# Design review of a nanobody against a Bacillota glutaredoxin domain-containing protein

The target was a glutaredoxin domain-containing protein from Bacillota.

Target sequence: MKEPKVLVYISNNSKECENVIQFLQEWHITYQTKNVNEQRANMKELQNLGIYGTPAIFVEGEKEPILGFQKNKLKYYLGLADKSMTYYSSLFDGYEHKSDNNHRF

Starting nanobody (VHH), numbered sequentially along the chain: EVQLVESGGGLVQPGGSLRLSCAASGFVFEVRSMGWFRQAPGQEREFVALISSDGSSTDYSDSARGRFTISRDNAKNTVYLQMNSLKPEDTGVYFCAALGFGYSNSAESVRYWGQGTQVTVSS

Predicted structure:
């Protein structure tokens, strides 16, 4: 049984939410969604956390959600730094670092 | 730092009742399913009860169904287990469990465990 690494609160007719889901699918991230238009309780959960918009993205191991599709922050939380960012960081640190789970696409 | 702190365990006679509490901190409690598992000496941890993040869905093991009630108070970051009609076979250490982002009664789906509270049902 695959455990979701990401929980995303989404709403209907949101291009930004669609882009988050497409990103997660592209990188083969196991995720769960909660639709705030389909279930009123999902909206209340966000409001109780002081969140009043979607997408709201929770990543396993991170305390703070990502609000909106902040692609670079999401990549960072997931360990998927792009190749340019990874190479730049490796040169700064003195090493090239490759992860088998990153950039397989 | 994630903490799950159980309380309310103790010694009770058969047919008695106990109410367990679990206070959670260090993670976003409101978005996670929560559960209770138990373990007798020499046995694996077994599922007892599960509650969804908003409290709208609950599931129980066959041995708990009808006698135990799981509930949660998201304002207090607390999950409860009301145990009624207790039997000697209910004896064990009861663990509060914070699940991953899915809804599952498997111990393999538990992200955080409490340290446990002892429940002893004996004459």
């Amino acid at each position: 049984m695959k455990e979701p690494k990401v929980l995303v609160y989404i709403s209907n007719n949101s291009k930004e939410c669609e882009n988050v889901i497409q990103f997660l699918q592209e990188w083969h991230i196991t995720y769960q969604t909660k639709n705030v238009n389909e279930q009123r309780a999902n909206m209340k959960e966000l409001q109780n956390l002081g969140i009043y918009g979607t997408p709201a993205i929770f990543v396993e191991g991170e305390k703070e959600p990502i609000l909106g599709f902040q692609k670079n922050k999401l990549k960072y939380y997931l360990g998927l730094a792009d190749k340019s960012m990874t190479y730049y960081s490796s040169l700064f640190d003195g090493y090239e670092h490759k992860s088998d789970n990153n950039h397989r696409f | 730092e994630v903490q799950l702190v159980e309380s309310g365990g103790g010694l009770v006679q058969p047919g008695g009742s106990l109410r367990l509490s679990c206070a959670a901190s260090g993670f976003v409690f409101e978005v996670r399913s929560m559960g209770w598992f138990r373990q007798a000496p020499g046995q694996e941890r077994e599922f007892v009860a599960l509650i969804s993040s908003d409290g709208s869905s609950t599931d129980y093991s066959d041995s708990a169904r009808g006698r135990f009630t799981i509930s949660r108070d998201n304002a207090k970051n607390t999950v409860y287990l009301q145990m009624n009609s207790l039997k000697p076979e209910d004896t064990g250490v009861y663990f509060c469990a914070a699940l991953g982002f899915g809804y599952s009664n498997s111990a393999e789906s538990v992200r955080y465990w409490g340290q446990g509270t002892q429940v002893t049902v004996s004459s």

All structures and effects on binding described here were predicted by computation, and none was measured in a laboratory.

## Polar contacts and the CDR3 loop

Candidate 1 made the edits R32→K in CDR1 and S53→K in CDR2 of the starting nanobody, and was strongly disfavored by the calculation. In the parent sequence, meaning the best design at that point, R32 formed a salt bridge with target E60, while S53 hydrogen-bonded to target K34 and E45. The candidate could not be placed reliably on the target, so its new contacts were unknown. Lysine at 32 kept the charge but shortened the reach, and lysine at 53 may have brought a positive charge too near target K34. Either edit could have been responsible.

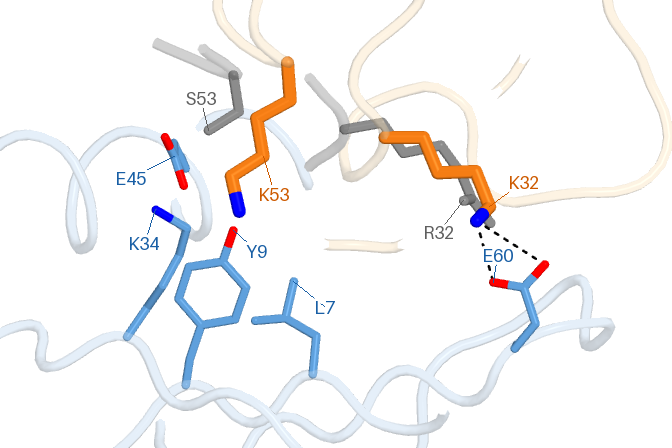
The edits R32→K and S53→K are shown with target L7, Y9, K34, E45 and E60, with old side chains in gray, new ones in orange and target residues in blue. Only one of the repeated predictions is pictured each time, with dashes for its possible hydrogen bonds; the text counts only contacts that most of the models share.

Candidate 2 combined S53→H with R111→K in CDR3, and was inferior by the score. Histidine preserved the hydrogen bonds to target K34 and E45 and also rested against K34. At 111, arginine had both lain against target E60 and formed a salt bridge with it, whereas lysine stayed in contact without the bridge. That loss offered the simplest explanation, suggesting that positive charge alone could not replace arginine's broad guanidinium group, although a cost from the histidine could not be excluded.

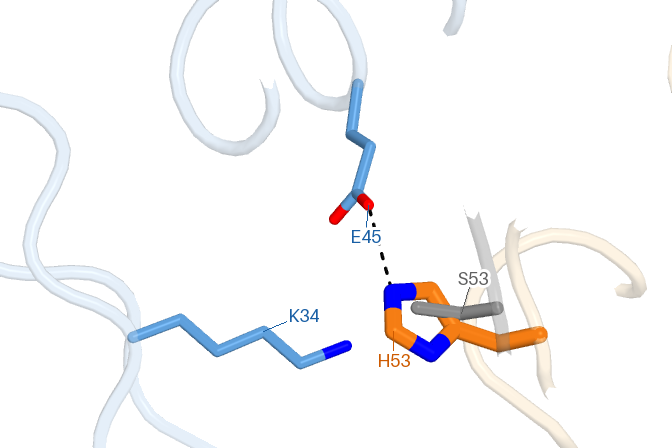
The binder edit S53→H is shown beside target K34 and E45.

With F101→L and S104→A, both in CDR3, the modelled interface of candidate 3 deteriorated sharply. F101 had nestled among target P4, K5, V6, L7, F58, V59 and E60, a patch formed by two strands and their adjoining loops, while S104 had made no consistent contact. No dependable binding position emerged for the candidate. The leucine was the likelier cause, since it remained hydrophobic but lacked the wide, flat surface of a ring, though the two edits were not tested apart.

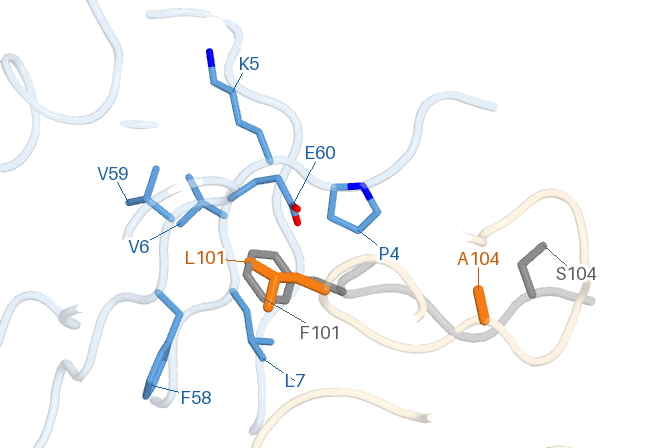
The edits F101→L and S104→A appear with target P4, K5, V6, L7, F58, V59 and E60.

## CDR1, CDR2 and the flanks of CDR3

Candidate 4 carried V28→I and E30→G in CDR1, a pair predicted to be advantageous. Isoleucine kept the contacts that valine had made with target L49 and F58, and extended to target K63. Glycine gave up the glutamate's contact with L49 and only grazed target E45. The gain may have come from fuller hydrophobic packing at 28, from removing an acid beside a leucine and near another acid, or from both. Both edits were carried forward, and this candidate became the parent sequence.

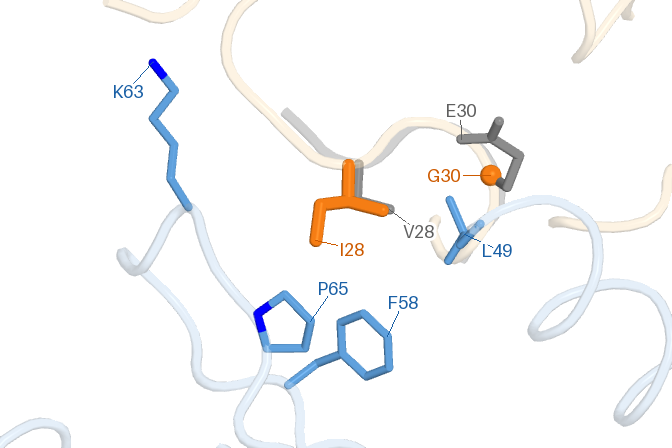
The CDR1 edits V28→I and E30→G are drawn with target L49, F58, K63 and P65.

Candidate 5, with G100→D and S109→M in CDR3, was far inferior to the new parent sequence by the score. G100 had lightly brushed target E3 and E60, and the aspartate placed a negative charge close to E60, where repulsion would be expected. S109 had hydrogen-bonded to target E3, but methionine, which has no hydroxyl, found no lasting contact. Each edit therefore had a plausible cost on this acidic part of the target.

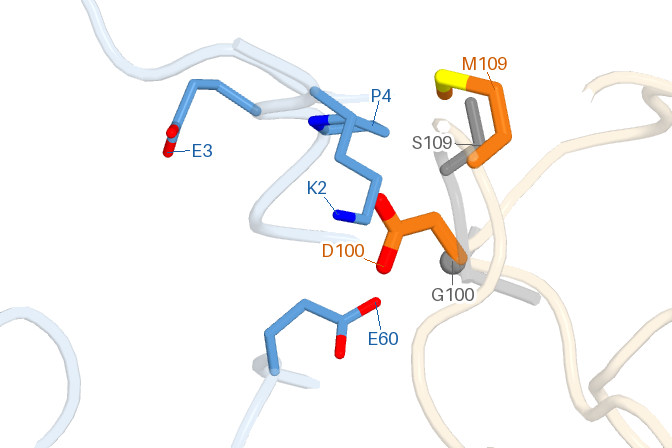
The edits G100→D and S109→M are shown with target K2, E3, P4 and E60.

The adjacent CDR2 edits S53→H and D54→S made up candidate 6, and were predicted to be severely damaging. H53 retained the hydrogen bonds to target K34 and E45 and pressed against both residues. In the parent sequence, D54 lay against E45 and made a backbone hydrogen bond to it despite their like charges; S54 kept only a faint contact. Binder V31 also lost its contact with target Y9. The larger histidine may have shifted the way the loops sat, outweighing any relief from removing the acid.

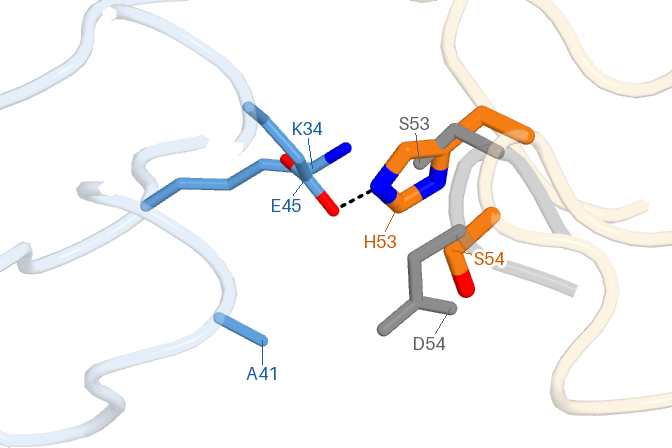
The CDR2 edits S53→H and D54→S appear beside target K34, A41 and E45.

Candidate 7 introduced G26→T in CDR1 and Y112→L in CDR3, and was disfavored by the calculation. Both original residues sat at the margin of the interface, with G26 skimming target K63 and Y112 skimming target E60 and G61. Neither replacement held a stable contact. Such light contacts did little to explain the result, and an effect on loop shape remained possible.

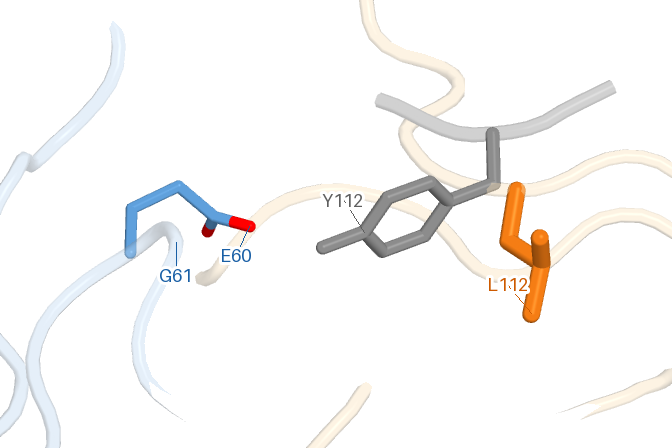
The binder edit Y112→L is drawn with target E60 and G61.

In candidate 8, V31→I in CDR1 was paired with S53→W, and the modelled interface deteriorated greatly. V31 had fitted against target L7, Y9 and F58, a largely hydrophobic surface on the strands, while S53 had linked target K34 and E45. The prediction did not settle on a trustworthy complex. Because both edits added bulk, crowding was a reasonable inference, especially from tryptophan, but the effect of isoleucine alone remained unknown.

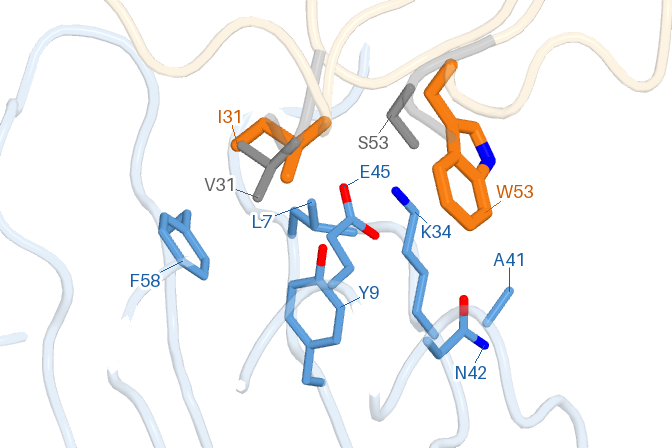
The edits V31→I and S53→W are shown among target L7, Y9, K34, A41, N42, E45 and F58.

## CDR3 and position 54 of CDR2

Candidate 9 joined D54→S to F101→R and was heavily disfavored by the calculation. Its placement was too uncertain to show whether the backbone hydrogen bond from position 54 to target E45 survived. Arginine put a flexible, charged side chain where a ring had covered target V6, L7, F58 and their neighbors. Burying charge on that mostly nonpolar patch was probably the larger cost, even with target E60 nearby.

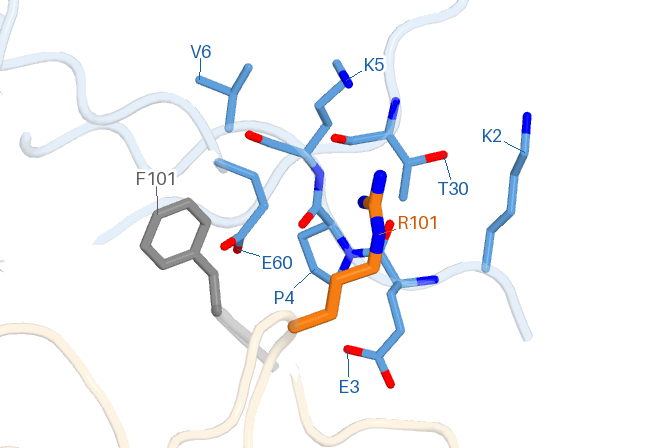
The edit F101→R, with the variant laid onto the parent sequence's pose, is shown with target K2, E3, P4, K5, V6, T30 and E60.

Candidate 10, which paired F101→R with S109→N, was also predicted to be highly damaging. It replaced both the ring that lay on the target's strands and the hydroxyl that bonded to target E3, and it yielded no reliable arrangement of the two proteins. Asparagine can form hydrogen bonds, but with a different reach from serine. A similar result with two different partner edits pointed toward the shared arginine, without isolating it.

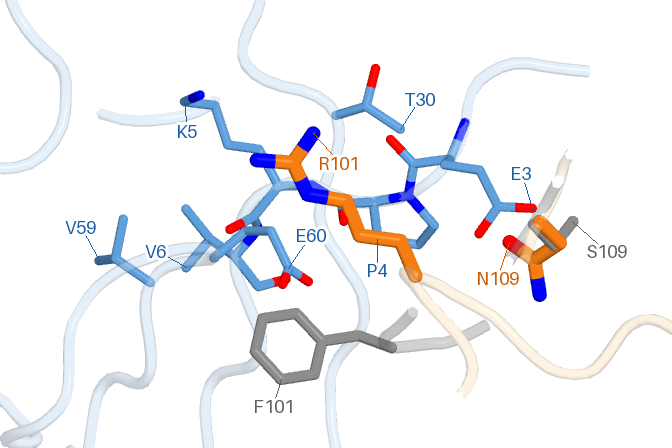
The edits F101→R and S109→N are overlaid on the parent sequence's pose beside target E3, P4, K5, V6, T30, V59 and E60.

The edits F101→Y and R111→S left candidate 11 far inferior by the score. Tyrosine touched the same target residues as phenylalanine and added a backbone hydrogen bond to target E3. R111 had lain against target E3 and E60 and formed a salt bridge with E60, whereas serine offered only a hydrogen bond to E60. Elsewhere, binder G102 gained a backbone hydrogen bond to E3, and binder Y112 gained a hydrogen bond to E60. These additions apparently did not make up for the lost salt bridge, for a possible cost of burying the tyrosine hydroxyl, or for both.

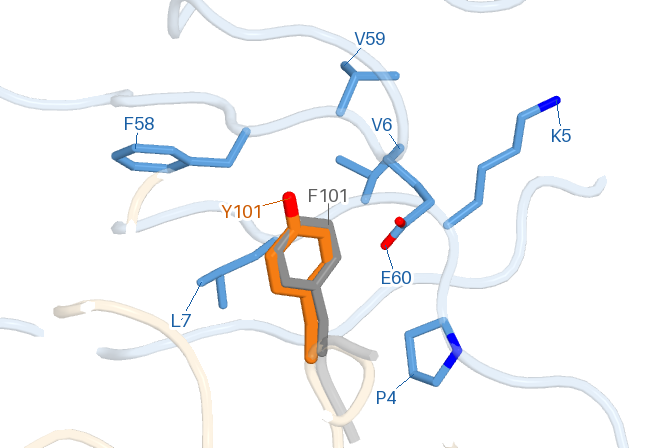
The edit F101→Y is drawn among target P4, K5, V6, L7, F58, V59 and E60.

Candidate 12 contained D54→M and F101→H, and its modelled interface deteriorated substantially. The parent sequence had used these positions to contact target E45 and the patch around target L7 and F58, but the candidate's structure was too doubtful for new contacts to be read. Histidine kept a ring at 101, though a smaller and more polar one that plausibly suited the patch less well. The methionine's share could not be separated.

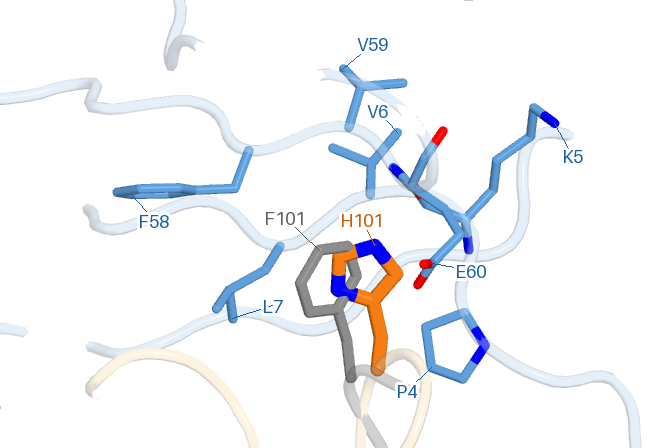
The edit F101→H is superimposed on the parent sequence's pose with target P4, K5, V6, L7, F58, V59 and E60.

For candidate 13, the edits were S109→H and Y112→D, and the calculation disfavored them by a wide margin. S109 had bonded to target E3, and Y112 had made glancing contact with target E60 and G61. No credible bound position was found after the edits. Histidine may have been too large to reproduce the serine's bond, and aspartate may have been repelled by E60.

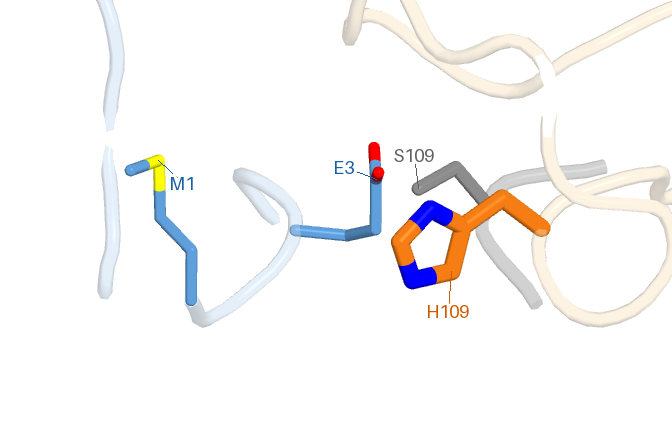
The binder edit S109→H appears with target M1 and E3.

Candidate 14 brought together D54→K and R111→P, which were predicted to be very damaging. Lysine removed the like-charge pairing with target E45 and lay along target K44 and E45, but the backbone hydrogen bond disappeared. Proline lost the salt bridge and scarcely reached target E60. The changes spread further: binder S53 lost its bond to target K34, and binder F101 lost contact with target V59 and E60, although binder Y112 gained a hydrogen bond to E60. Proline's constrained backbone may have distorted CDR3, adding to the cost of removing arginine.

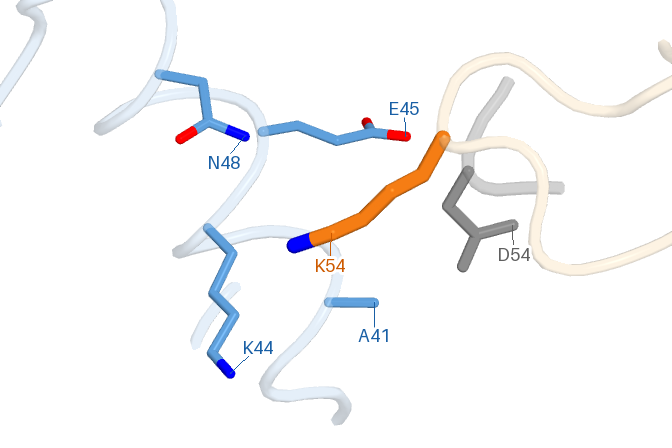
The edit D54→K is shown beside target A41, K44, E45 and N48.

Candidate 15, bearing F101→H and S109→G, was much inferior to the parent sequence by the score. Its position on the target was unresolved, so only the former contacts could guide an explanation. Glycine had no side chain to bond with target E3 and may have loosened the loop, while histidine again offered a more polar ring to the patch around target L7 and F58.

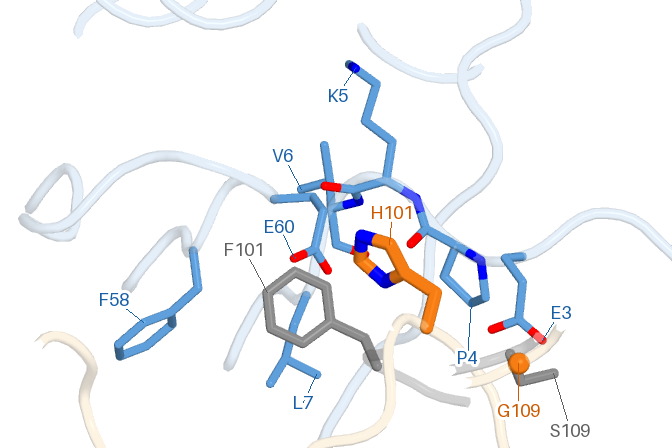
The edits F101→H and S109→G are laid onto the parent sequence's pose with target E3, P4, K5, V6, L7, F58 and E60.

## The loops facing the target's helix

Candidate 16 made the edits G30→V and D54→S, and the modelled interface improved. Where glycine had only grazed target E45, valine settled against target L49, providing a nonpolar contact without the charge of the original glutamate. S54 kept the backbone hydrogen bond to E45 while removing the neighboring negative charge, and binder V31 gained a backbone hydrogen bond to target K34.

Better packing and reduced repulsion could both have contributed. D54→S had also appeared in candidates 6 and 9, so those losses probably reflected its partner edits or a dependence on context. This candidate became the parent sequence, adding V30 and S54 to the I28 already retained.

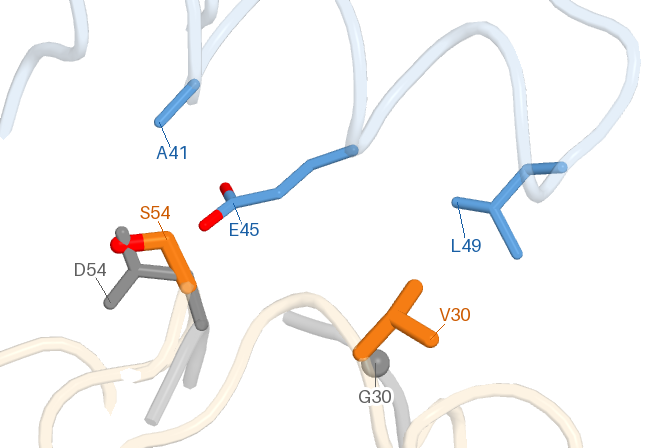
The edits G30→V and D54→S are drawn with target A41, E45 and L49.

Candidate 17 applied S53→R and S54→Y to that parent sequence and was strongly disfavored by the calculation. S53 had bonded to target K34 and E45, and S54 had made a backbone hydrogen bond to E45. With both enlarged, the prediction gave no dependable complex. The new side chains may have crowded the helix, and arginine may also have been repelled by K34. Neither edit was kept.

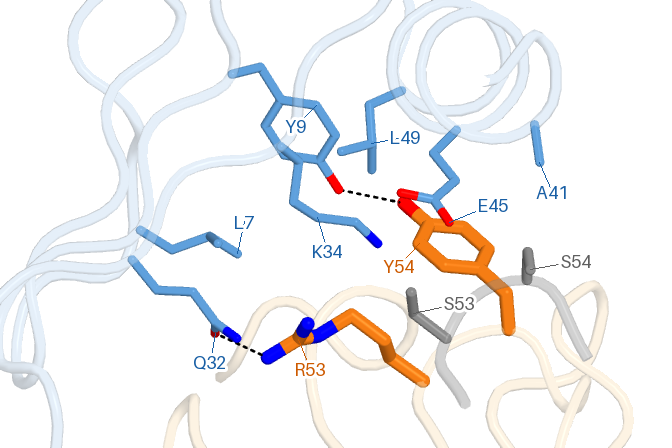
The edits S53→R and S54→Y are shown with target L7, Y9, Q32, K34, A41, E45 and L49.

## The interface as a whole

Candidate 16 was the best design overall and was far superior to the starting nanobody by the score. Its net edits were V28→I, E30→V and D54→S, and its interface was predicted with moderate confidence.

Final sequence: EVQLVESGGGLVQPGGSLRLSCAASGFIFVVRSMGWFRQAPGQEREFVALISSSGSSTDYSDSARGRFTISRDNAKNTVYLQMNSLKPEDTGVYFCAALGFGYSNSAESVRYWGQGTQVTVSS

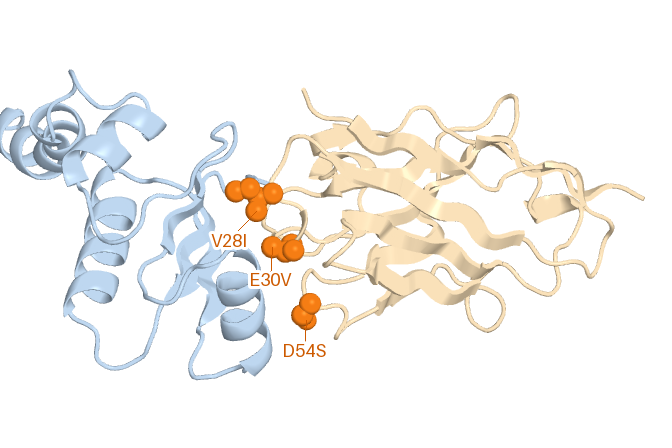
The whole final complex is shown with the target in pale blue, the binder in pale orange and the side chains that differ from the start as orange spheres.

The predictions favored a binder that covered the target's nonpolar surface and made specific polar contacts around it. Because every candidate carried two edits, the preferences at single positions remained inferences. In CDR1, the favored side chains were branched and hydrophobic: I28 against target L49 and F58, V30 against L49, and V31 against target L7, Y9 and F58. In CDR3, phenylalanine was favored at 101, spanning target P4 to L7 and F58 to E60. Every candidate with leucine, arginine, tyrosine or histidine there fared much worse.

Around that surface, the predictions favored binder arginines at 32 and 111 for salt bridges with target E60, and serine at 109 for a hydrogen bond to target E3. In CDR2, they favored small, neutral, polar residues, with S53 bonding to target K34 and E45 and S54 making a backbone hydrogen bond to E45. They weighed against bulky side chains at 53 and 54, acidic side chains near target E45 or E60, and replacement of either arginine, even by lysine.